Scientist: How does a small helical binder hold a surface where greasy side chains lie among charged ones? It has to cover the former without leaving the latter short of water or partners. Our target, a glyoxalase-like domain-containing protein from Mycobacteriales, poses that problem.

The target sequence: MLPACIDHIVISVPELDAGVESFRTLYGLETIGGGRHEGAGTENRIIPLDGSYLELVTVVDASSAAANPFGRLVAYGLEHSIPLTAWVVQVTERSAALSHQHLRRDGVAVDLYGVEEVIGSGDRPFGLVRPAGQAFPGASPAGGYRLVDIQTVASGAEDPASVGEADVALSPVAIRGGRLSAVVLESPDGMSVTLDQHLLEVISR

The starting minibinder, 75 residues long: MKHTYAELVDLARDAADDPGLSLDEAERIVLDLMRELADSPRPDTREGRRAKFDTRQEMWPILPVVLRRAEAEAA

Predicted complex (target, then binder):
Amino acid sequence: MLPACIDHIVISVPELDAGVESFRTLYGLETIGGGRHEGAGTENRIIPLDGSYLELVTVVDASSAAANPFGRLVAYGLEHSIPLTAWVVQVTERSAALSHQHLRRDGVAVDLYGVEEVIGSGDRPFGLVRPAGQAFPGASPAGGYRLVDIQTVASGAEDPASVGEADVALSPVAIRGGRLSAVVLESPDGMSVTLDQHLLEVISR
Amino acid sequence: MKHTYAELVDLARDAADDPGLSLDEAERIVLDLMRELADSPRPDTREGRRAKFDTRQEMWPILPVVLRRAEAEAA
């Protein structure tokens, strides 16, 4: 079961163009847009889904990536072969209890909360505040895949409200401690794609 | 597109079973065939879209890296 406020999945790949081609060839998933995260040392491409999206991301400047939480998160995923690096929930308010960073991409700025807290552990989502009027990649055309499940390796129960509690609707399925193990996509035609932590073994070709 | 869906699967199996090819050569050939599938037009009908999807899913187990992973997980 998904949190009602899911925004996207962070997928760290060693080389962005090769990742894009592999997702197209092996999973039938097309990318659009994306670009550099100004000053953060990362670059992405977007796979729009119905109501969410996948972010293919890599480190393009190691010094810049080491200097900010999101860059360090992606670098960690690459270093430890954790391509399903994080999931991200939409939040509407700032949180003083969590780490914070501003991230700019393609003339669009978002605020991230809780990124520092999930580096290494990856055991819960981090939060994203999207500015009013910003285009949401999850507003995709009819016929796209939909994210239908997020699976984790449980190490203990955690409240899904641990990220941006005021803005995250409590789900009847608690987000448990543990790293992502798989995500499941489903097309309107009923076809299913599962991405797991072994995807780099195939896509690194 | 050079091949039908059925021919893509058959050629992928032939490459994977060819004793004259190294593992890397066989894998490259299978991936090139999967690329041909991906380059093919999106079908207009639900049945066609299902057939293209099923073809890709049938080719997945032919990839040698997928076979090695499945063997390791079974152990």
């Amino acid at each position: 079961m998904l949190p009602a406020c899911i925004d996207h999945i962070v997928i760290s790949v060693p080389e962005l163009d090769a990742g894009v081609e592999s997702f197209r060839t092996l999973y039938g998933l097309e990318t659009i847009g994306g670009g550099r995260h100004e000053g953060a040392g990362t670059e992405n491409r977007i796979i729009p889904l119905d109501g969410s999206y996948l972010e293919l991301v890599t480190v393009v400047d190691a010094s810049s990536a080491a200097a900010n939480p999101f860059g360090r998160l992606v670098a960690y995923g690459l270093e430890h072969s954790i391509p399903l690096t994080a999931w991200v929930v939409q939040v509407t308010e700032r949180s003083a209890a969590l780490s914070h960073q501003h991230l700019r991409r393609d003339g669009v700025a978002v605020d991230l909360y809780g990124v520092e807290e999930v580096i290494g552990s990856g055991d819960r989502p981090f939060g994203l505040v999207r500015p009013a009027g910003q285009a949401f990649p999850g507003a995709s055309p009819a016929g796209g895949y939909r994210l239908v499940d997020i699976q984790t390796v449980a190490s203990g129960a955690e409240d899904p409200a641990s990220v941006g509690e005021a803005d995250v609707a409590l789900s009847p399925v608690a987000i448990r401690g543990g790293r992502l193990s798989a995500v499941v996509l489903e097309s309107p035609d009923g076809m299913s794609v599962t991405l797991d932590q072994h995807l780099l073994e195939v896509i690194s070709r | 597109m050079k091949h039908t869906y059925a021919e893509l699967v058959d050629l992928a199996r032939d490459a994977a079973d060819d004793p004259g090819l190294s593992l890397d050569e066989a894998e490259r050939i299978v991936l090139d065939l999967m690329r041909e599938l991906a380059d093919s037009p999106r079908p207009d009908t639900r049945e066609g879209r299902r057939a293209k999807f099923d073809t890709r899913q049938e080719m997945w187990p032919i990839l040698p890296v997928v076979l090695r992973r499945a063997e390791a997980e079974a152990a």

Colleague: Its second and third helices face the target. Every structure and effect here comes from a computed assessment of the interface, not from measurement. Each step is compared with the baseline, the best design so far.

Scientist: Take serine in place of Ala38, on helix 2, and threonine in place of Phe53, on helix 3. The alanine rests against target Arg24 and Thr25, the phenylalanine against target Met191 and Ser192. Does predicted binding rise?

Colleague: No, it falls sharply, leaving no reliable pose. Both mutations make nonpolar contacts more polar, which may spoil the packing, but their effects can't be separated.

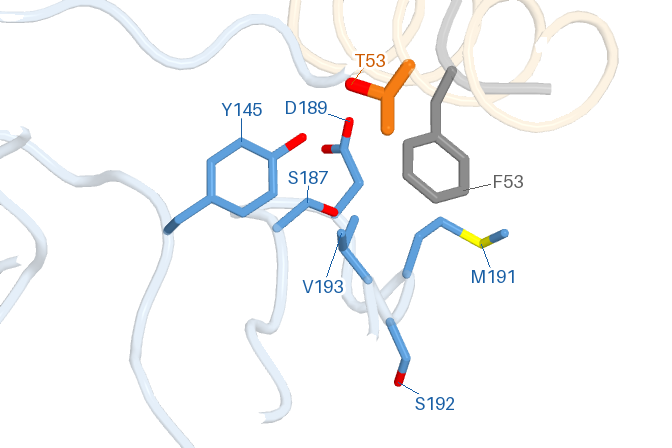
Threonine (orange) in place of binder Phe53 (gray), near target Tyr145, Met191 and Ser192 (blue). Dashes in these pictures mark polar contacts in a single prediction; a bond that most other predictions lack is treated as absent in the text.

Scientist: Binder Arg50, on helix 3, lies against target Met191 and hydrogen-bonds to the target backbone at Asp189. Is glycine in its place expected to enhance or reduce affinity?

Colleague: A large reduction is expected, and the binder's placement becomes uncertain. Glycine removes the whole side chain and may also loosen the helix.

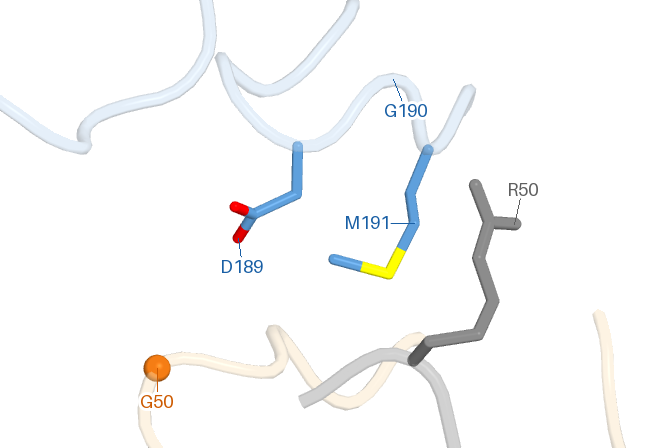
Glycine in place of binder Arg50, overlaid on the earlier pose beside target Asp189 and Met191.

Scientist: Consider methionine in place of both Leu31 and Phe53. The leucine, on helix 2, grazes target Leu26 and Arg205, while the ring meets Met191 and Ser192. Does this variant retain less predicted affinity?

Colleague: Yes, far less, with no convincing arrangement. A flexible chain may substitute poorly for the ring, though position 31 could also be responsible.

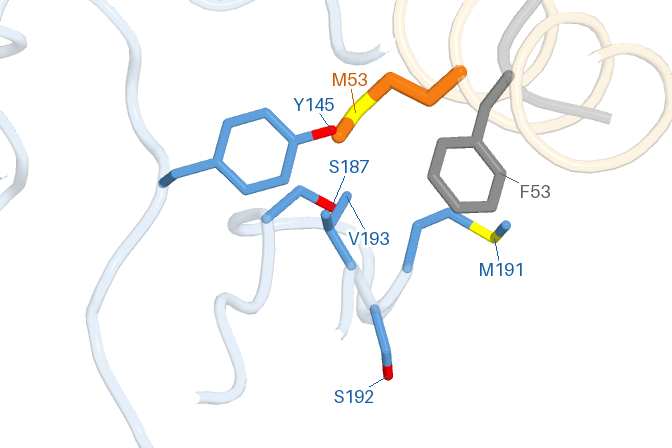
Methionine in place of binder Phe53, near target Met191, Ser192 and Val193.

Scientist: Next come asparagine in place of Arg35 and tyrosine in place of Arg56. On helix 2, Arg35 salt-bridges target Glu21 and touches Thr25, close to the like-charged Arg24. On helix 3, Arg56 lies along target Leu26 and Tyr27, hydrogen-bonding to the latter's backbone. Does modelled binding rise?

Colleague: No, it drops steeply, and no dependable pose emerges. Neither replacement offers arginine's reach or charge, and either loss might matter.

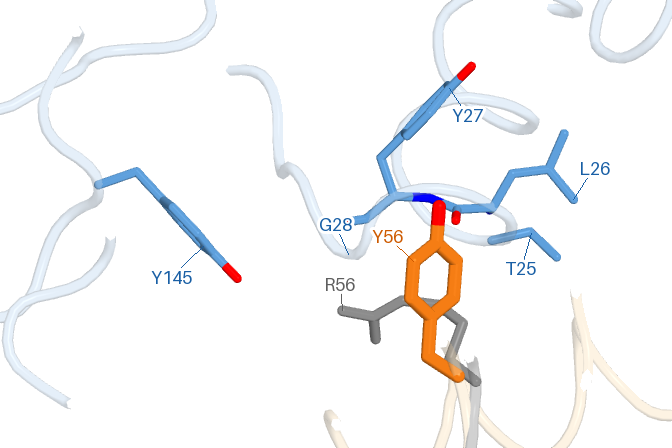
Tyrosine in place of binder Arg56, overlaid on the earlier pose beside target Leu26 and Tyr27.

Scientist: Is alanine in place of Arg69, which touches target Glu201 from late in helix 3, expected to enhance or reduce affinity?

Colleague: It is expected to do neither, so the starting design remains the baseline. Alanine makes no lasting target contact, suggesting that the arginine contributes little.

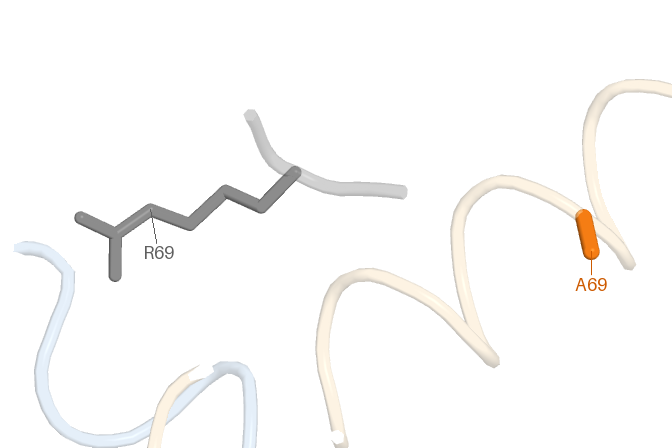
Alanine in place of binder Arg69, with the old binder overlaid on the new pose and no target residue close enough to draw.

Scientist: On helix 3, take lysine in place of Arg46 and arginine in place of Pro61. Arg46 holds target Asp189 through packing, a salt bridge and a backbone hydrogen bond; Pro61 has no regular partner. Is less predicted affinity retained?

Colleague: No, the variant holds more, and both mutations carry forward. Lys46 merely leans on target Asp189 and Arg61 finds no steady partner, so the contacts don't explain the gain. Removing a proline may stabilize the helix.

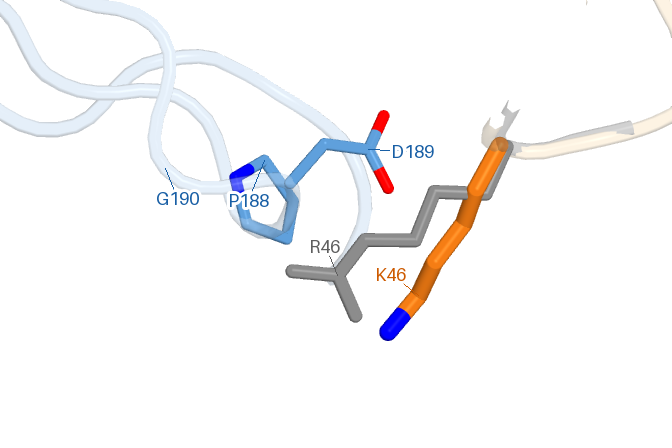
Lysine in place of binder Arg46, near target Pro188, Asp189 and Gly190.

Scientist: Does computed binding rise with just tyrosine in place of Arg35, the partner of target Glu21?

Colleague: No, it falls a long way, without a trustworthy pose. A bulky, neutral ring probably suits this charged patch poorly.

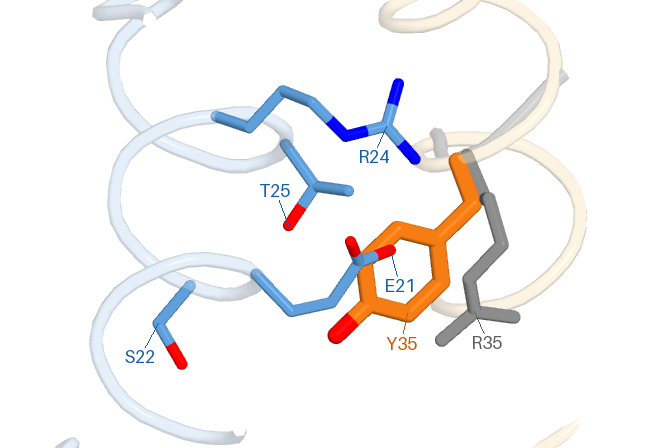
Tyrosine in place of binder Arg35, overlaid on the earlier pose beside target Glu21, Arg24 and Thr25.

Scientist: What about glutamate in place of Pro64 and lysine in place of Ala70? Neither old residue on helix 3 steadily touches the target. Is the pair expected to be enhancing or reducing?

Colleague: It is expected to enhance affinity, and both join the baseline. Glu64 settles against target Leu199, while Lys70 stays unengaged. Binder Leu67 now meets target Val202, and binder Glu71 hydrogen-bonds to target His198. Meanwhile, binder Glu27 loses its salt bridge to target Arg205, and binder Arg35 and Ala38 leave target Thr25. Losing another proline may let helix 3 lie better along the target, though neither mutation is isolated.

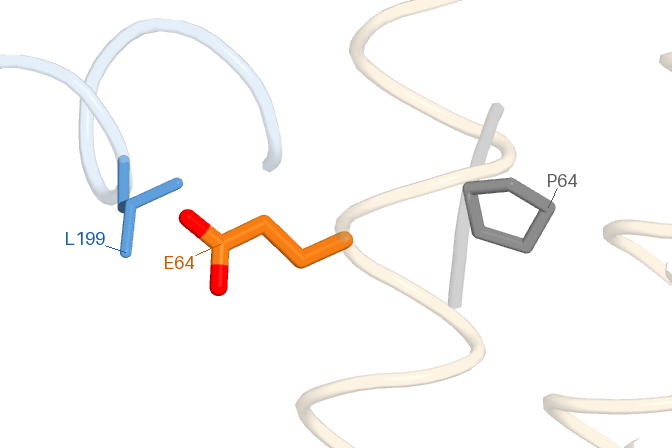
Glutamate in place of binder Pro64, near target Leu199, with the old binder overlaid on the new pose.

Scientist: Take serine in place of Met34, which covers target Leu26 from helix 2, and tyrosine in place of Phe53, against target Met191 and Ser192. Does the variant retain less modelled affinity?

Colleague: Yes, it retains less. Tyr53 keeps the ring's contacts and adds a hydrogen bond to target Ser192's backbone, but Ser34 only brushes target Thr25. Uncovering that leucine plausibly outweighs the new bond, although the tyrosine may carry its own cost.

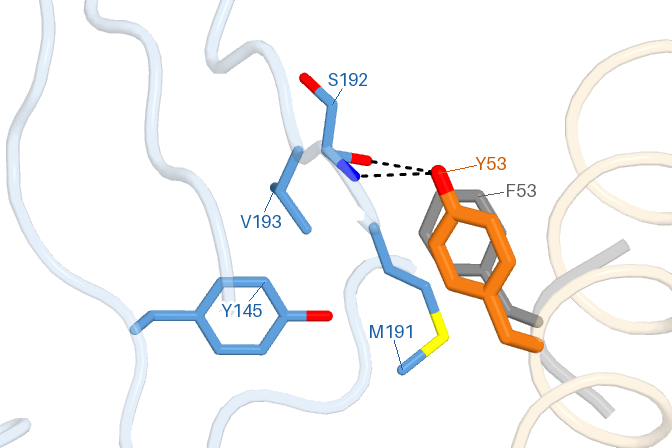
Tyrosine in place of binder Phe53, near target Tyr145, Met191 and Ser192.

Scientist: Binder Trp60, midway along helix 3, now touches target Leu26, Tyr27, Leu199 and Ile203. Does predicted binding rise with leucine in its place?

Colleague: Yes, it rises, giving a new baseline. Leu60 keeps only the two target leucines as partners. A smaller hydrophobic side chain perhaps fits between them more comfortably.

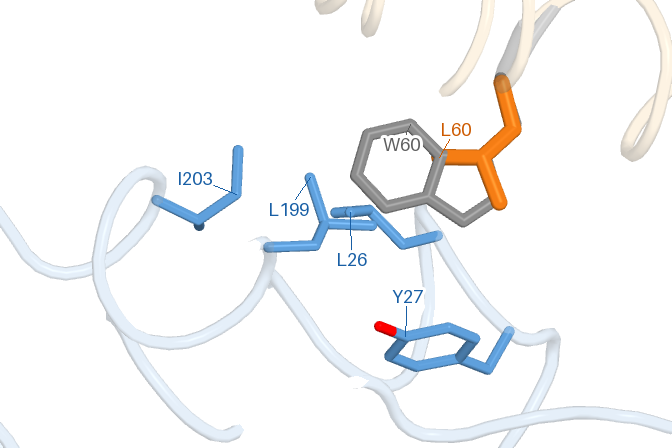
Leucine in place of binder Trp60, among target Leu26, Tyr27, Leu199 and Ile203.

Scientist: Consider lysine in place of Arg35 and threonine in place of Glu71, whose target partners are Glu21 and His198 respectively. Should we expect enhanced or reduced affinity?

Colleague: Neither is expected, and the baseline stands. Lys35 lacks the salt bridge and remains near target Arg24, while Thr71 skims target Val202. Binder Leu60 and Leu63 gain contacts with target Tyr27 and Leu26 respectively. Those may compensate, or a flexible positive side chain at 35 may suffice.

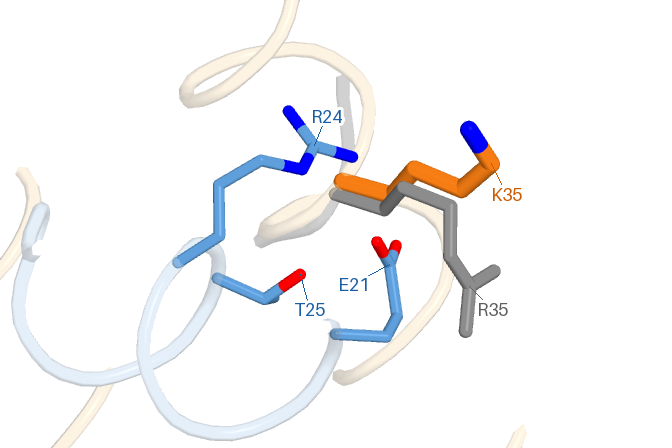
Lysine in place of binder Arg35, near target Glu21, Arg24 and Thr25.

Scientist: With phenylalanine in place of Met34, beside target Leu26, and arginine in place of Glu71, bonded to target His198, is less computed affinity retained?

Colleague: No, about the same, so neither is kept. Phe34 covers target Thr25 and Leu26, while binder Leu60 shifts from that leucine to target Tyr27. Arg71 salt-bridges target Glu201 but approaches target Arg205, so attraction and repulsion may cancel.

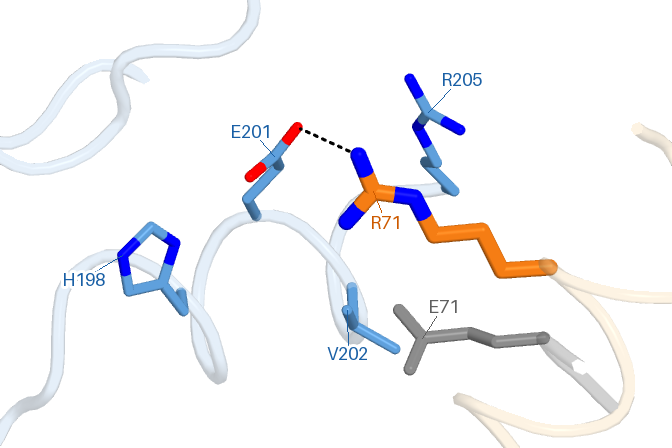
Arginine in place of binder Glu71, near target His198, Glu201 and Arg205.

Scientist: Now take tyrosine in place of Arg56 and phenylalanine in place of Leu60. Both old residues touch target Leu26; the arginine also holds target Tyr27, and the leucine target Leu199. Does predicted binding rise?

Colleague: No, it falls heavily, and the binder cannot be placed reliably. Both variants with Tyr56 fare this way, which hints that the arginine's packing and backbone hydrogen bond matter, though each carries another mutation.

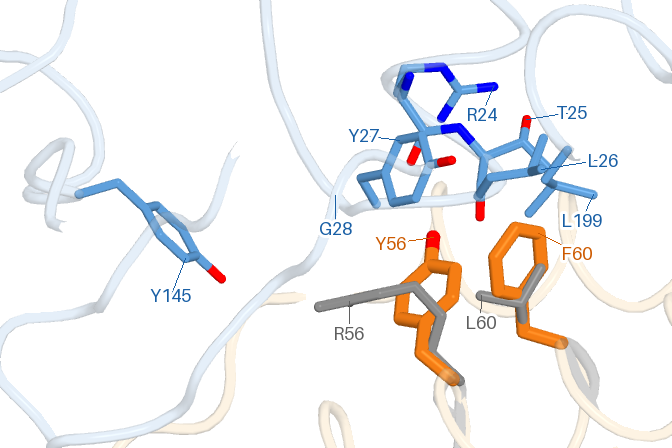
Tyrosine and phenylalanine in place of binder Arg56 and Leu60, overlaid on the earlier pose near target Leu26, Tyr27 and Leu199.

Scientist: What of threonine in place of Met34 and isoleucine in place of Leu60? The old pair shares target Leu26, with Leu60 also reaching target Leu199. Is that expected to enhance or reduce affinity?

Colleague: It is expected to reduce it. Thr34 touches target Thr25 instead, and Ile60 keeps only target Leu26. Side chains that branch near the backbone may cover this patch less well, and they are less favorable in helices.

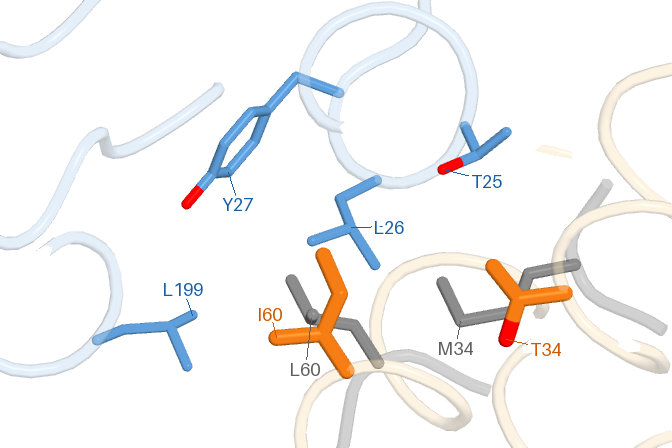
Threonine and isoleucine in place of binder Met34 and Leu60, near target Thr25, Leu26 and Leu199.

Scientist: Take glutamine in place of Arg35, paired with target Glu21, and glycine in place of Leu67, resting on target Val202. Does this variant retain less predicted affinity?

Colleague: Yes, it retains less. Gln35 only grazes target Glu21, Arg24 and Thr25, and Gly67 hardly reaches target Val202. Lost charge, lost packing or a floppier helix could each contribute.

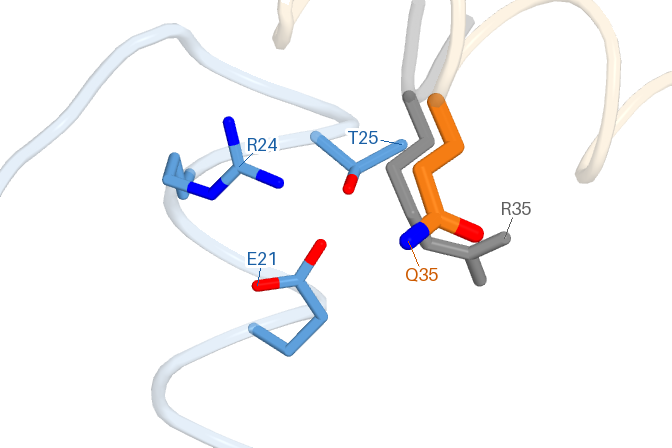
Glutamine in place of binder Arg35, near target Glu21, Arg24 and Thr25.

Scientist: Which design comes out best overall?

Colleague: The one carrying Lys46, Leu60, Arg61, Glu64 and Lys70, which is predicted to bind far better than the start.

Its sequence: MKHTYAELVDLARDAADDPGLSLDEAERIVLDLMRELADSPRPDTKEGRRAKFDTRQEMLRILEVVLRRKEAEAA

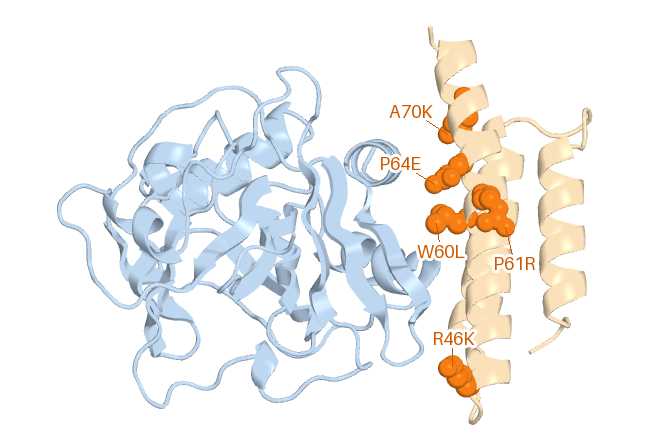
The final complex, with the target pale blue, the binder pale orange and the changed side chains as orange spheres.

Scientist: So what does this target want from a binder?

Colleague: The predictions favor hydrophobic cover for target Leu26, Leu199 and Val202, supplied by a sizeable nonpolar residue at binder position 34 and leucines at 60 and 67. They favor keeping binder Arg50 and Phe53 against target Met191, and binder Arg56 at target Tyr27's backbone. Around these, the best design matches charges: a long positive side chain at 35 faces target Glu21, binder Asp39 pairs with target Arg24, and binder Lys46 and Arg49 meet target Asp189.

On the binder, they disfavor tyrosine at 35 and glycine at 50. Less certainly, since these mutations come in pairs, they argue against small polar residues at 34, losing the ring at 53, tyrosine at 56, and keeping prolines at 61 and 64.